# Fitting a minibinder to dihydrofolate reductase

The binder covers a patch of dihydrofolate reductase where strands bearing aromatic and other nonpolar side chains are bordered by loops and helices carrying charged ones. All structures and binding effects here are model predictions, and experiments might show otherwise.

Target sequence: MIAAVDEEFGFGKDGKIPWHYPEDFKFFKEKTKGHVCVMGRKTFDDLLTYAKGKPVLPGRQCIVVTSTPLELGERPNAMSIREMEEWKYNNVHEVTTVSDALNISRNMPGDVFFIGGERIFASGLNMADCVYLTMIPGKHGCDRFFPHEKLRNSYQIYNKREGGDGLVFHTYVHNIFGSKNPHN

Starting binder, 72 residues: MSYPLPGVSEEELKEQEKEMEEFLKNIDEILKERPELSNTSDESLDGLQKALNEKFGGDRDIRGFLREILEQ

The predicted pose of the binder on its target:
């Protein structure tokens, strides 16, 4: 799992990330490269906007968990198989549940990253063995929040690394052999 | 802002650090006996996870965490 949050554990405002930290985006790209990214509809739509007509997250498989079909553009004419093979969204898959996302990911190379939003984080927090959480300085008026209580209940800090501009990169791991569980 | 998880006491943090240090020592002991498991291939991660589960009775998939440890 990978996310960036502000001082209130907010990660989004109006379907967008309300900050710009190139070091965090570089970290995200480096950690997810060659892996599978599981995301919700709003997170995919935001990535689609940032792609500006280019492929979304090239070099990664994207699995979008949505209850409604994605509308990824072209209705292929029967004339061209070549257009289907060159389709810029051939790395994008849609499913209706996180369970189905994990099932199809077994046929894909690399690890699975839960990359947001709110429902994907909530669903993934009992499944992920690692959580990469970038701590963003300040309060950004977010309307979407990371479920930090679930993180606290089942995970412990493994590492922290200071970045530039007041960034701190946290790595959390699921409780493995440590504290005997409180009732959740 | 150094560790902003609300509700985690300093006492809990110290206990978590102790548990993590013990876990990492056990990984180092396994890798000392089986140095072929010190890479991030699927076979090595599976072997390391199996050895840890046999030693500690765990059944959780931790291969992503083991990859993170070995890549540092």

Each variant changes binder residues in the working design, the best so far, and is compared with it.

## Variant 1

Binder Met1, Tyr3 and Glu19 touch target Glu7, Ile157 and, faintly, Gln156; Gln72 hydrogen-bonds to target Tyr158. Would Met1→Glu, Tyr3→Val, Glu19→Gln and Gln72→Asn make the binder better?

Result: Probably not; predicted binding looks unchanged, and the working design stays. Val3 meets target His170 and Gln19 target Phe177, perhaps offsetting contacts lost at both ends of the binder.

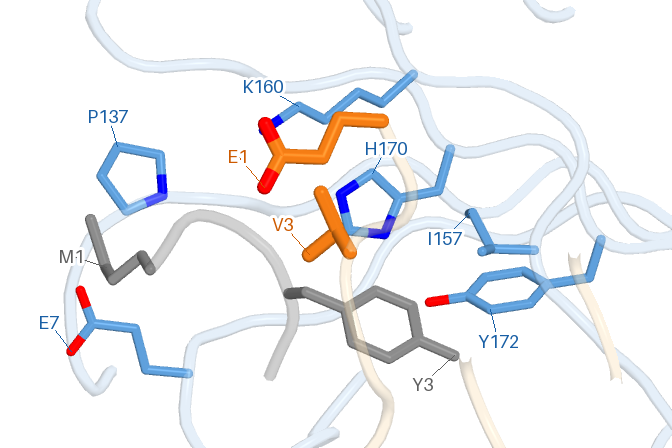
Tyr3→Val and Met1→Glu near target Glu7, Ile157 and His170, with old side chains gray, new ones orange and target residues blue. Here and below, any dashes link polar atoms that lie close in one sampled model; the text goes by what most predictions agree on, which may be fewer bonds.

## Variant 2

Binder Leu5 nestles among target Phe9, Leu151, Arg152 and Tyr172. Ile62 grazes target Asp129, while Glu68 salt-bridges to target Lys31 and hydrogen-bonds to Tyr132. What do Leu5→Ala, Ile62→Val and Glu68→Leu do to affinity?

Result: They are predicted to reduce it. No reliable pose emerges, but lost nonpolar bulk or the missing salt bridge could be responsible.

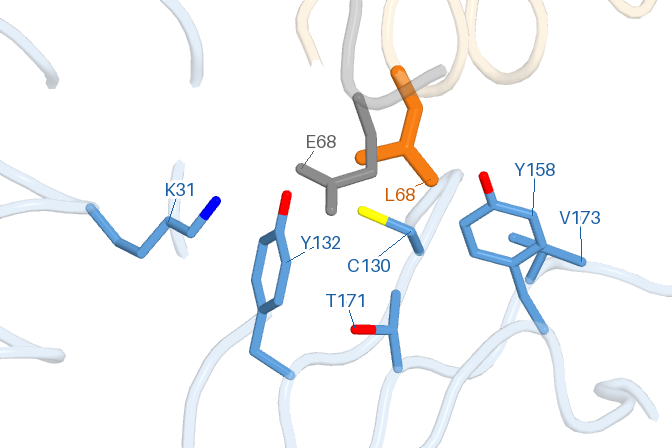
Glu68→Leu near target Lys31 and Tyr132.

## Variant 3

Binder Glu19, in helix 1, brushes target Gln156; Gly64, in helix 3, hydrogen-bonds through its backbone to target Asp129. With Glu19→Asn and Gly64→Arg, would the binder hold on more firmly?

Result: Yes, far more firmly in the model, and both changes enter the working design. Arg64 keeps the backbone bond, salt-bridges to target Asp111, hydrogen-bonds to Tyr132 and lies against Phe113 and Cys130. Its long stem and charged tip plausibly fill space that glycine leaves empty, although Asn19, now against target Phe177, may share the credit.

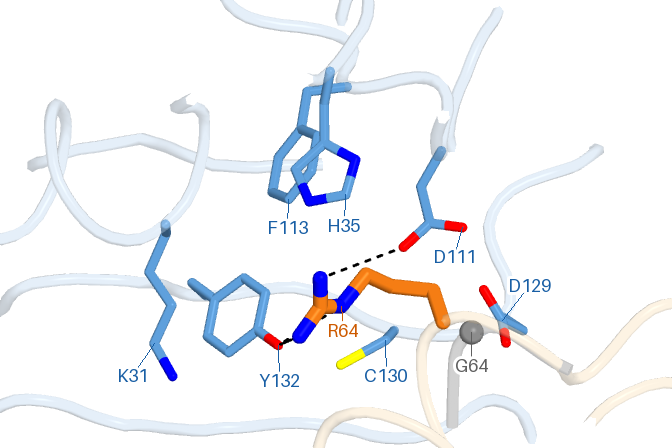
Gly64→Arg among target Asp111, Phe113, Cys130 and Tyr132.

## Variant 4

Binder Pro4 touches target Ile157 and Tyr172, and Phe56 target Phe177. Arg60 hydrogen-bonds to target Met127's backbone, and Arg63's backbone to target Asp129. Do Pro4→Ser, Phe56→Tyr, Arg60→Asn and Arg63→Tyr give a stronger binder or a weaker one?

Result: A far weaker one, by prediction, with no dependable placement. Removing positive charges near an acidic target loop may contribute.

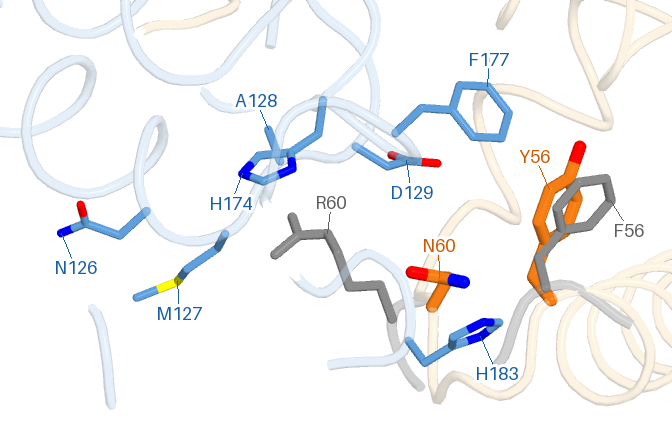
Arg60→Asn and Phe56→Tyr, overlaid on the earlier pose, near target Met127 and Phe177.

## Variant 5

Binder Leu5 sits by target Phe9, Phe23 against target Ile176 and Phe177, Arg60 by target Met127, and Arg64 against target Asp111. Do Leu5→Phe, Phe23→Trp, Arg60→Lys and Arg64→Asp leave affinity intact?

Result: No, predicted affinity drops sharply, and the pose is uncertain. Asp64 would bring negative charge toward target Asp111 and Asp129, a likely penalty, though the larger rings may also fit poorly.

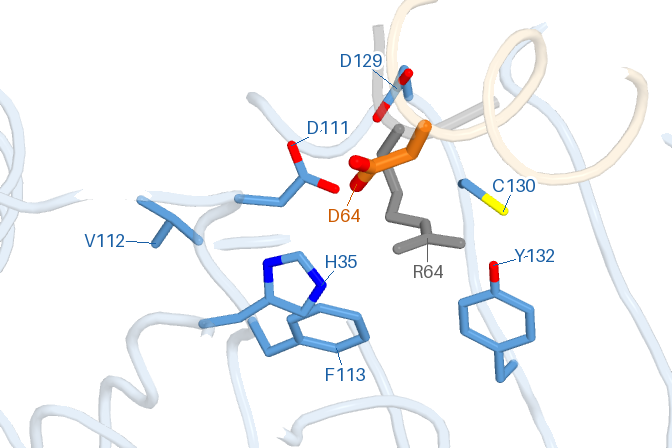
Arg64→Asp, overlaid on the earlier pose, near target Asp111 and Asp129.

## Variant 6

In binder helix 1, Gln16 rests on target Gln156, while Glu17 has no lasting partner. Would Gln16→Asn and Glu17→Arg improve the binder?

Result: Probably not; modelled binding looks worse. The binder shifts and Asn16 adds contact with target Gly178, but Leu5 leaves target Phe9 and Leu151, and binder Val8 leaves target Arg152. Here those losses may outweigh the gains.

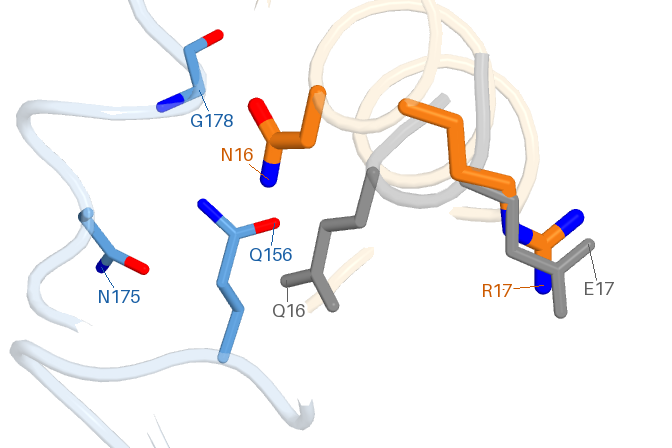
Gln16→Asn and Glu17→Arg near target Gln156 and Gly178.

## Variant 7

Binder Gln16 meets target Gln156, Glu17 is free, and loop residue Ile62 skims target Asp129. What do Gln16→Asn, Glu17→Arg and Ile62→Val do to affinity?

Result: They greatly reduce predicted affinity. Comparison with variant 6 suggests that valine adds harm in this particular combination, but there is no trustworthy pose to explain why.

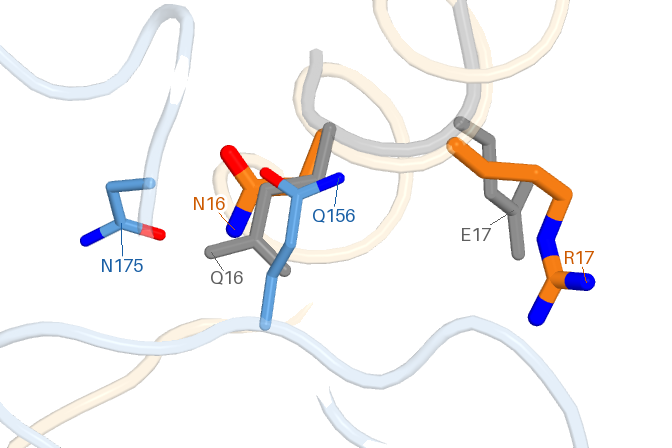
Gln16→Asn and Glu17→Arg, overlaid on the earlier pose, near target Gln156 and Asn175.

## Variant 8

Binder Leu5, Leu24 and Phe56 lean on the target rings Phe9, Tyr158 and Phe177, respectively. With Leu5→Phe, Leu24→Asn and Phe56→Asp, would the binder grip more firmly?

Result: No, it is expected to grip far less firmly. Its placement is unresolved, but asparagine and aspartate probably cover aromatic surfaces poorly.

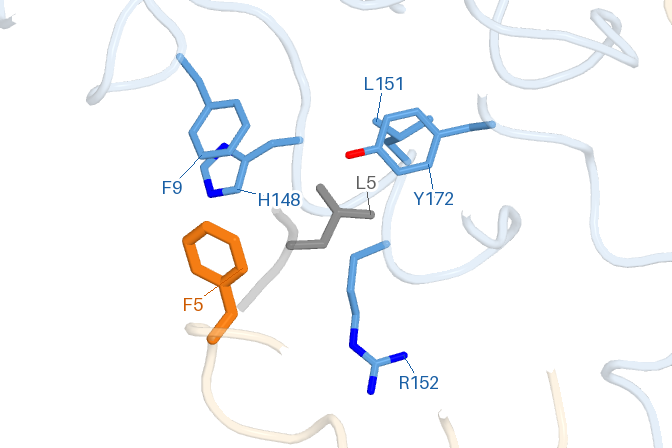
Leu5→Phe, overlaid on the earlier pose, near target Phe9, Leu151 and Tyr172.

## Variant 9

Binder Gln16 and Met20 touch target Gln156 and Tyr158, respectively. In the binder's loops, Asn39 has no steady partner and Asp61 grazes target Asp129. Do Gln16→Asn, Met20→Leu, Asn39→Ser and Asp61→Lys give a stronger binder or a weaker one?

Result: A stronger one, by prediction, and all four carry forward. In a shifted pose, Asn16 makes a backbone hydrogen bond with target Gln156, Leu20 meets target Val173, and binder Asp42 and Arg63 bond to target Gly110's backbone. Lys61 may also ease repulsion from target Asp129, but no single change can claim the gain.

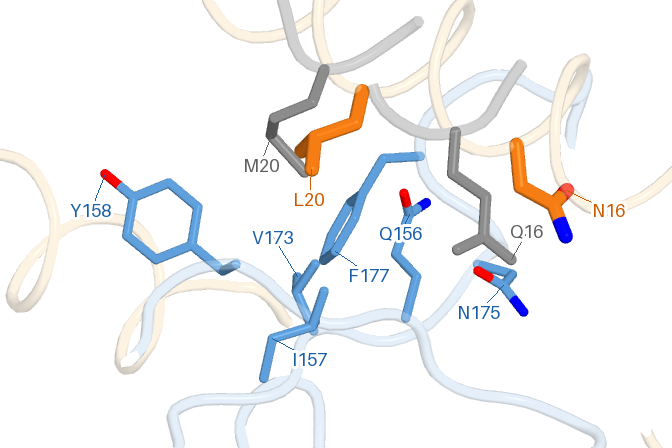
Met20→Leu and Gln16→Asn near target Gln156, Val173 and Asn175.

## Variant 10

Binder Leu20 covers target Gln156 and Val173, Asp42 bonds to target Gly110, and Glu68 to target Lys31 and Tyr132. Do Leu20→Val, Asp42→Gly and Glu68→Asp preserve affinity?

Result: No, computed affinity falls steeply, and no pose is convincing. Each change shortens or removes a side chain, possibly putting partners out of reach even where charge is kept.

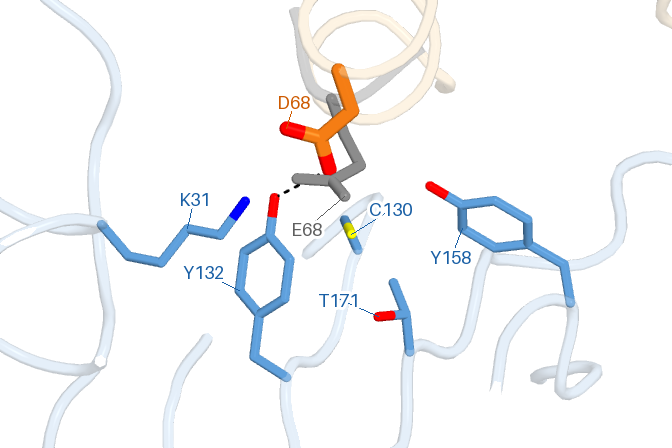
Glu68→Asp near target Lys31 and Tyr132.

## Variant 11

Binder Asn19 lies against target Gly178, and Leu20 against target Gln156 and Val173. Would Asn19→Phe and Leu20→Val make a better binder?

Result: Probably not; predicted binding looks much worse. Phe19 finds target Phe177 and Val20 target Tyr158, but the binder moves and its Asn16 loses its bond to target Gln156. The new shapes may seat helix 1 less well.

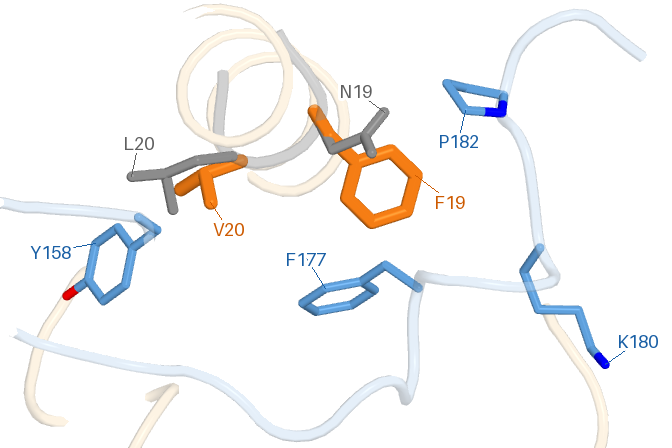
Leu20→Val and Asn19→Phe near target Tyr158 and Phe177, with the old binder overlaid on the new pose.

## Variant 12

Binder Glu17 brushes target Gln156, and loop residue Arg60 hydrogen-bonds to target Ile176's backbone. How do Glu17→Arg and Arg60→Ala affect affinity?

Result: They lower it in the model. The pose shifts and Arg17 bonds to target Tyr158's backbone and to Asn159, apparently too little to repay the bonds lost at binder positions 60 and 16.

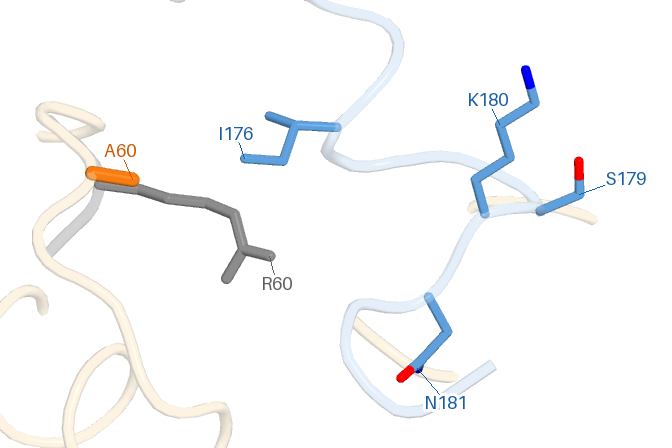
Arg60→Ala near target Ile176 and Ser179.

## Variant 13

Binder Leu5 touches target Arg152, Asn16 bonds to target Gln156, and Arg64 links target Asp111 and Tyr132. Given Leu5→Glu, Asn16→Gln and Arg64→Lys, would the binder hold more tightly?

Result: No, its predicted hold is far looser, with no credible pose. Lysine keeps the charge but lacks arginine's broad hydrogen-bonding tip, one possible cause alongside the other changes.

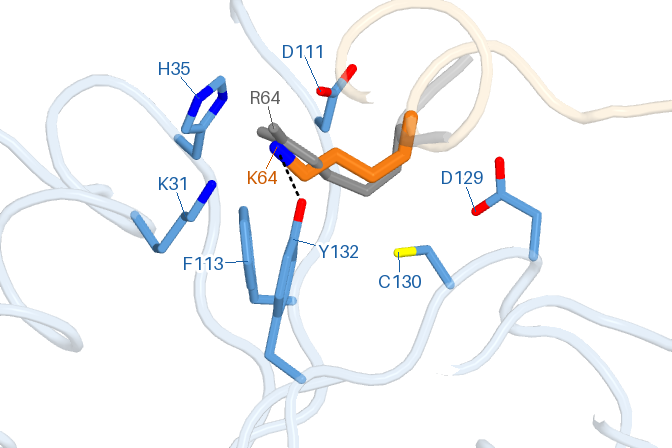
Arg64→Lys near target Asp111, Phe113 and Tyr132.

## Variant 14

Binder Pro6 skims target Arg152 and Asn19 touches target Gly178; Arg64 and Glu68 pair with target Asp111 and Lys31. Is the binder stronger or weaker with Pro6→Gln, Asn19→Ser, Arg64→Ile and Glu68→Tyr?

Result: Much weaker, the model predicts. In a shifted pose, Ile64 keeps arginine's packing partners and Tyr68 hydrogen-bonds to target Asn159 and Thr171. Both positions lose their salt bridges and hydrogen bonds to target Tyr132, suggesting that packing alone is insufficient here.

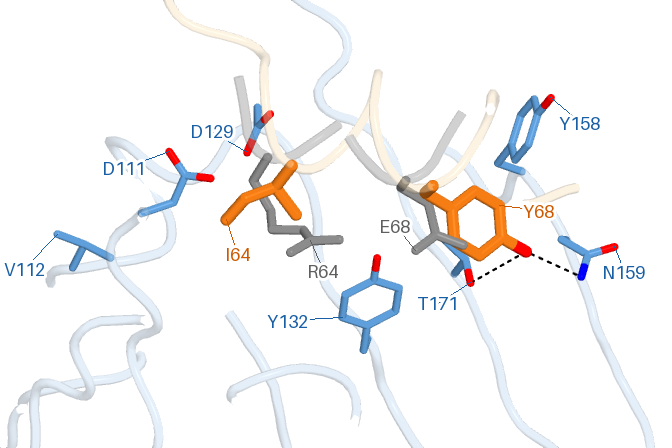
Arg64→Ile and Glu68→Tyr near target Asp111, Tyr132 and Thr171.

## Variant 15

Binder Asn16, Arg60 and Glu68 bond with target Gln156, Ile176 and Lys31, respectively. Does affinity stay intact after Asn16→Tyr, Arg60→Gln and Glu68→Leu?

Result: No, predicted affinity plunges. Without a reliable pose, crowding by tyrosine and loss of the salt bridge remain only plausible explanations.

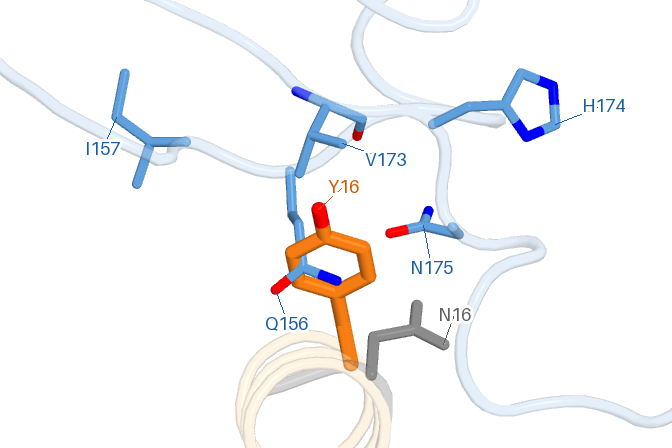
Asn16→Tyr, overlaid on the earlier pose, near target Gln156 and Asn175.

## Variant 16

Binder Ile27 and Phe56, in helices 1 and 2, lack steady target contacts, while Ile62 rests on target Phe177. Would Ile27→Val, Phe56→Met and Ile62→Val make the binder better?

Result: Probably, yes; predicted binding improves, and this becomes the working design. Met56 and Val62 only graze target Phe177, and binder Met1 gains target Phe9. These contacts do not clearly explain the improvement.

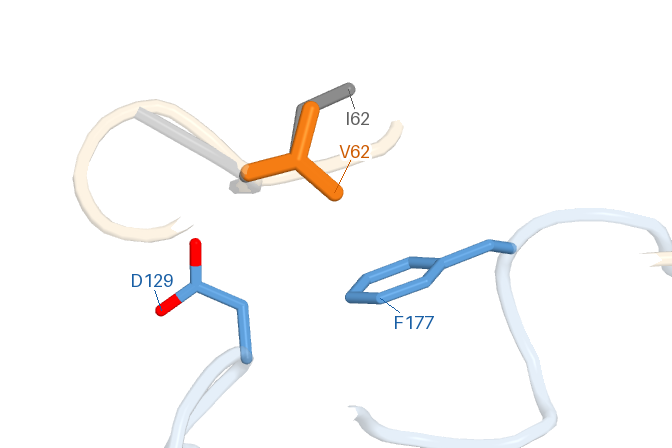
Ile62→Val near target Asp129 and Phe177.

## Variant 17

Binder Pro6, in the opening loop, has no lasting partner, and Glu17 brushes target Gln156. What do Pro6→Thr and Glu17→Arg do to affinity?

Result: They leave predicted affinity about the same and are not kept. Arg17 makes little contact. Thr6 hydrogen-bonds to target Arg152, perhaps balancing binder Met1's departure from target Phe9.

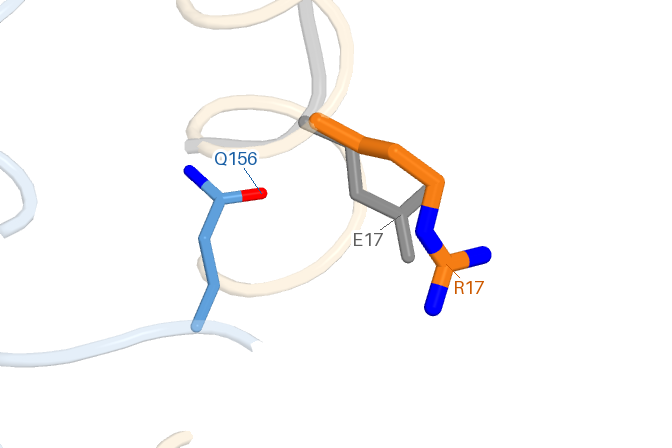
Glu17→Arg near target Gln156.

## Variant 18

Binder Arg60 now hydrogen-bonds to the backbone of target Phe177 and Ser179; Glu17 still skims target Gln156. With Glu17→Arg and Arg60→Ala, would the binder hold on more firmly?

Result: No, less firmly by prediction. Arg17 bonds to target Ile157's backbone, while Ala60 merely rests on target Ile176. Since variant 17 tolerates Glu17→Arg, losing Arg60's bonds is the likelier cause.

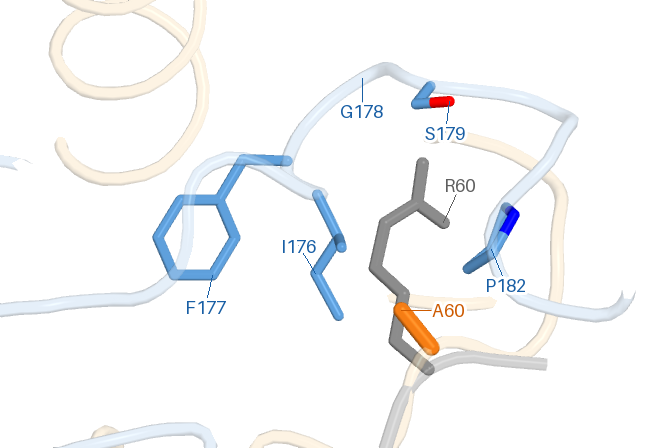
Arg60→Ala near target Ile176, Phe177 and Ser179.

## What the target wants

The best design is variant 16, predicted to bind far better than the start. It carries Gln16→Asn, Glu19→Asn, Met20→Leu, Ile27→Val, Asn39→Ser, Phe56→Met, Asp61→Lys, Ile62→Val and Gly64→Arg.

Final sequence: MSYPLPGVSEEELKENEKNLEEFLKNVDEILKERPELSSTSDESLDGLQKALNEKMGGDRKVRRFLREILEQ

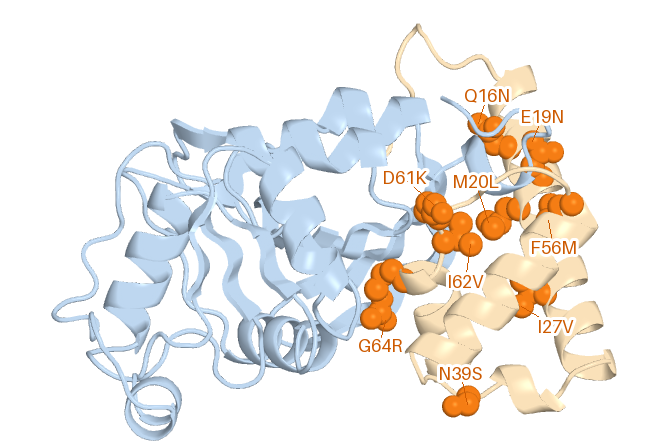
The final complex, with the target pale blue, the binder pale orange and side chains that differ from the start as orange spheres.

The predictions favor long, charged side chains on binder helix 3. Arg64 lies across target Phe113 and Cys130 and joins binder Arg63 and Arg67 in pairing with target Asp111, while binder Glu68 reaches target Lys31 and Tyr132. In the preceding loop, they favor Arg60 for hydrogen bonds to the target backbone.

They also favor nonpolar cover from binder Leu20, Phe23, Leu24 and Phe65 over target Tyr158, Val173 and Phe177, flanked by compact, polar asparagines at binder positions 16 and 19.

Because the changes come in groups, individual preferences remain inferences. Still, the predictions argue against replacing the binder's Arg60 or Arg64, shortening or neutralizing Glu68, trimming Leu20 to valine, or placing bulky rings at positions 16 and 19.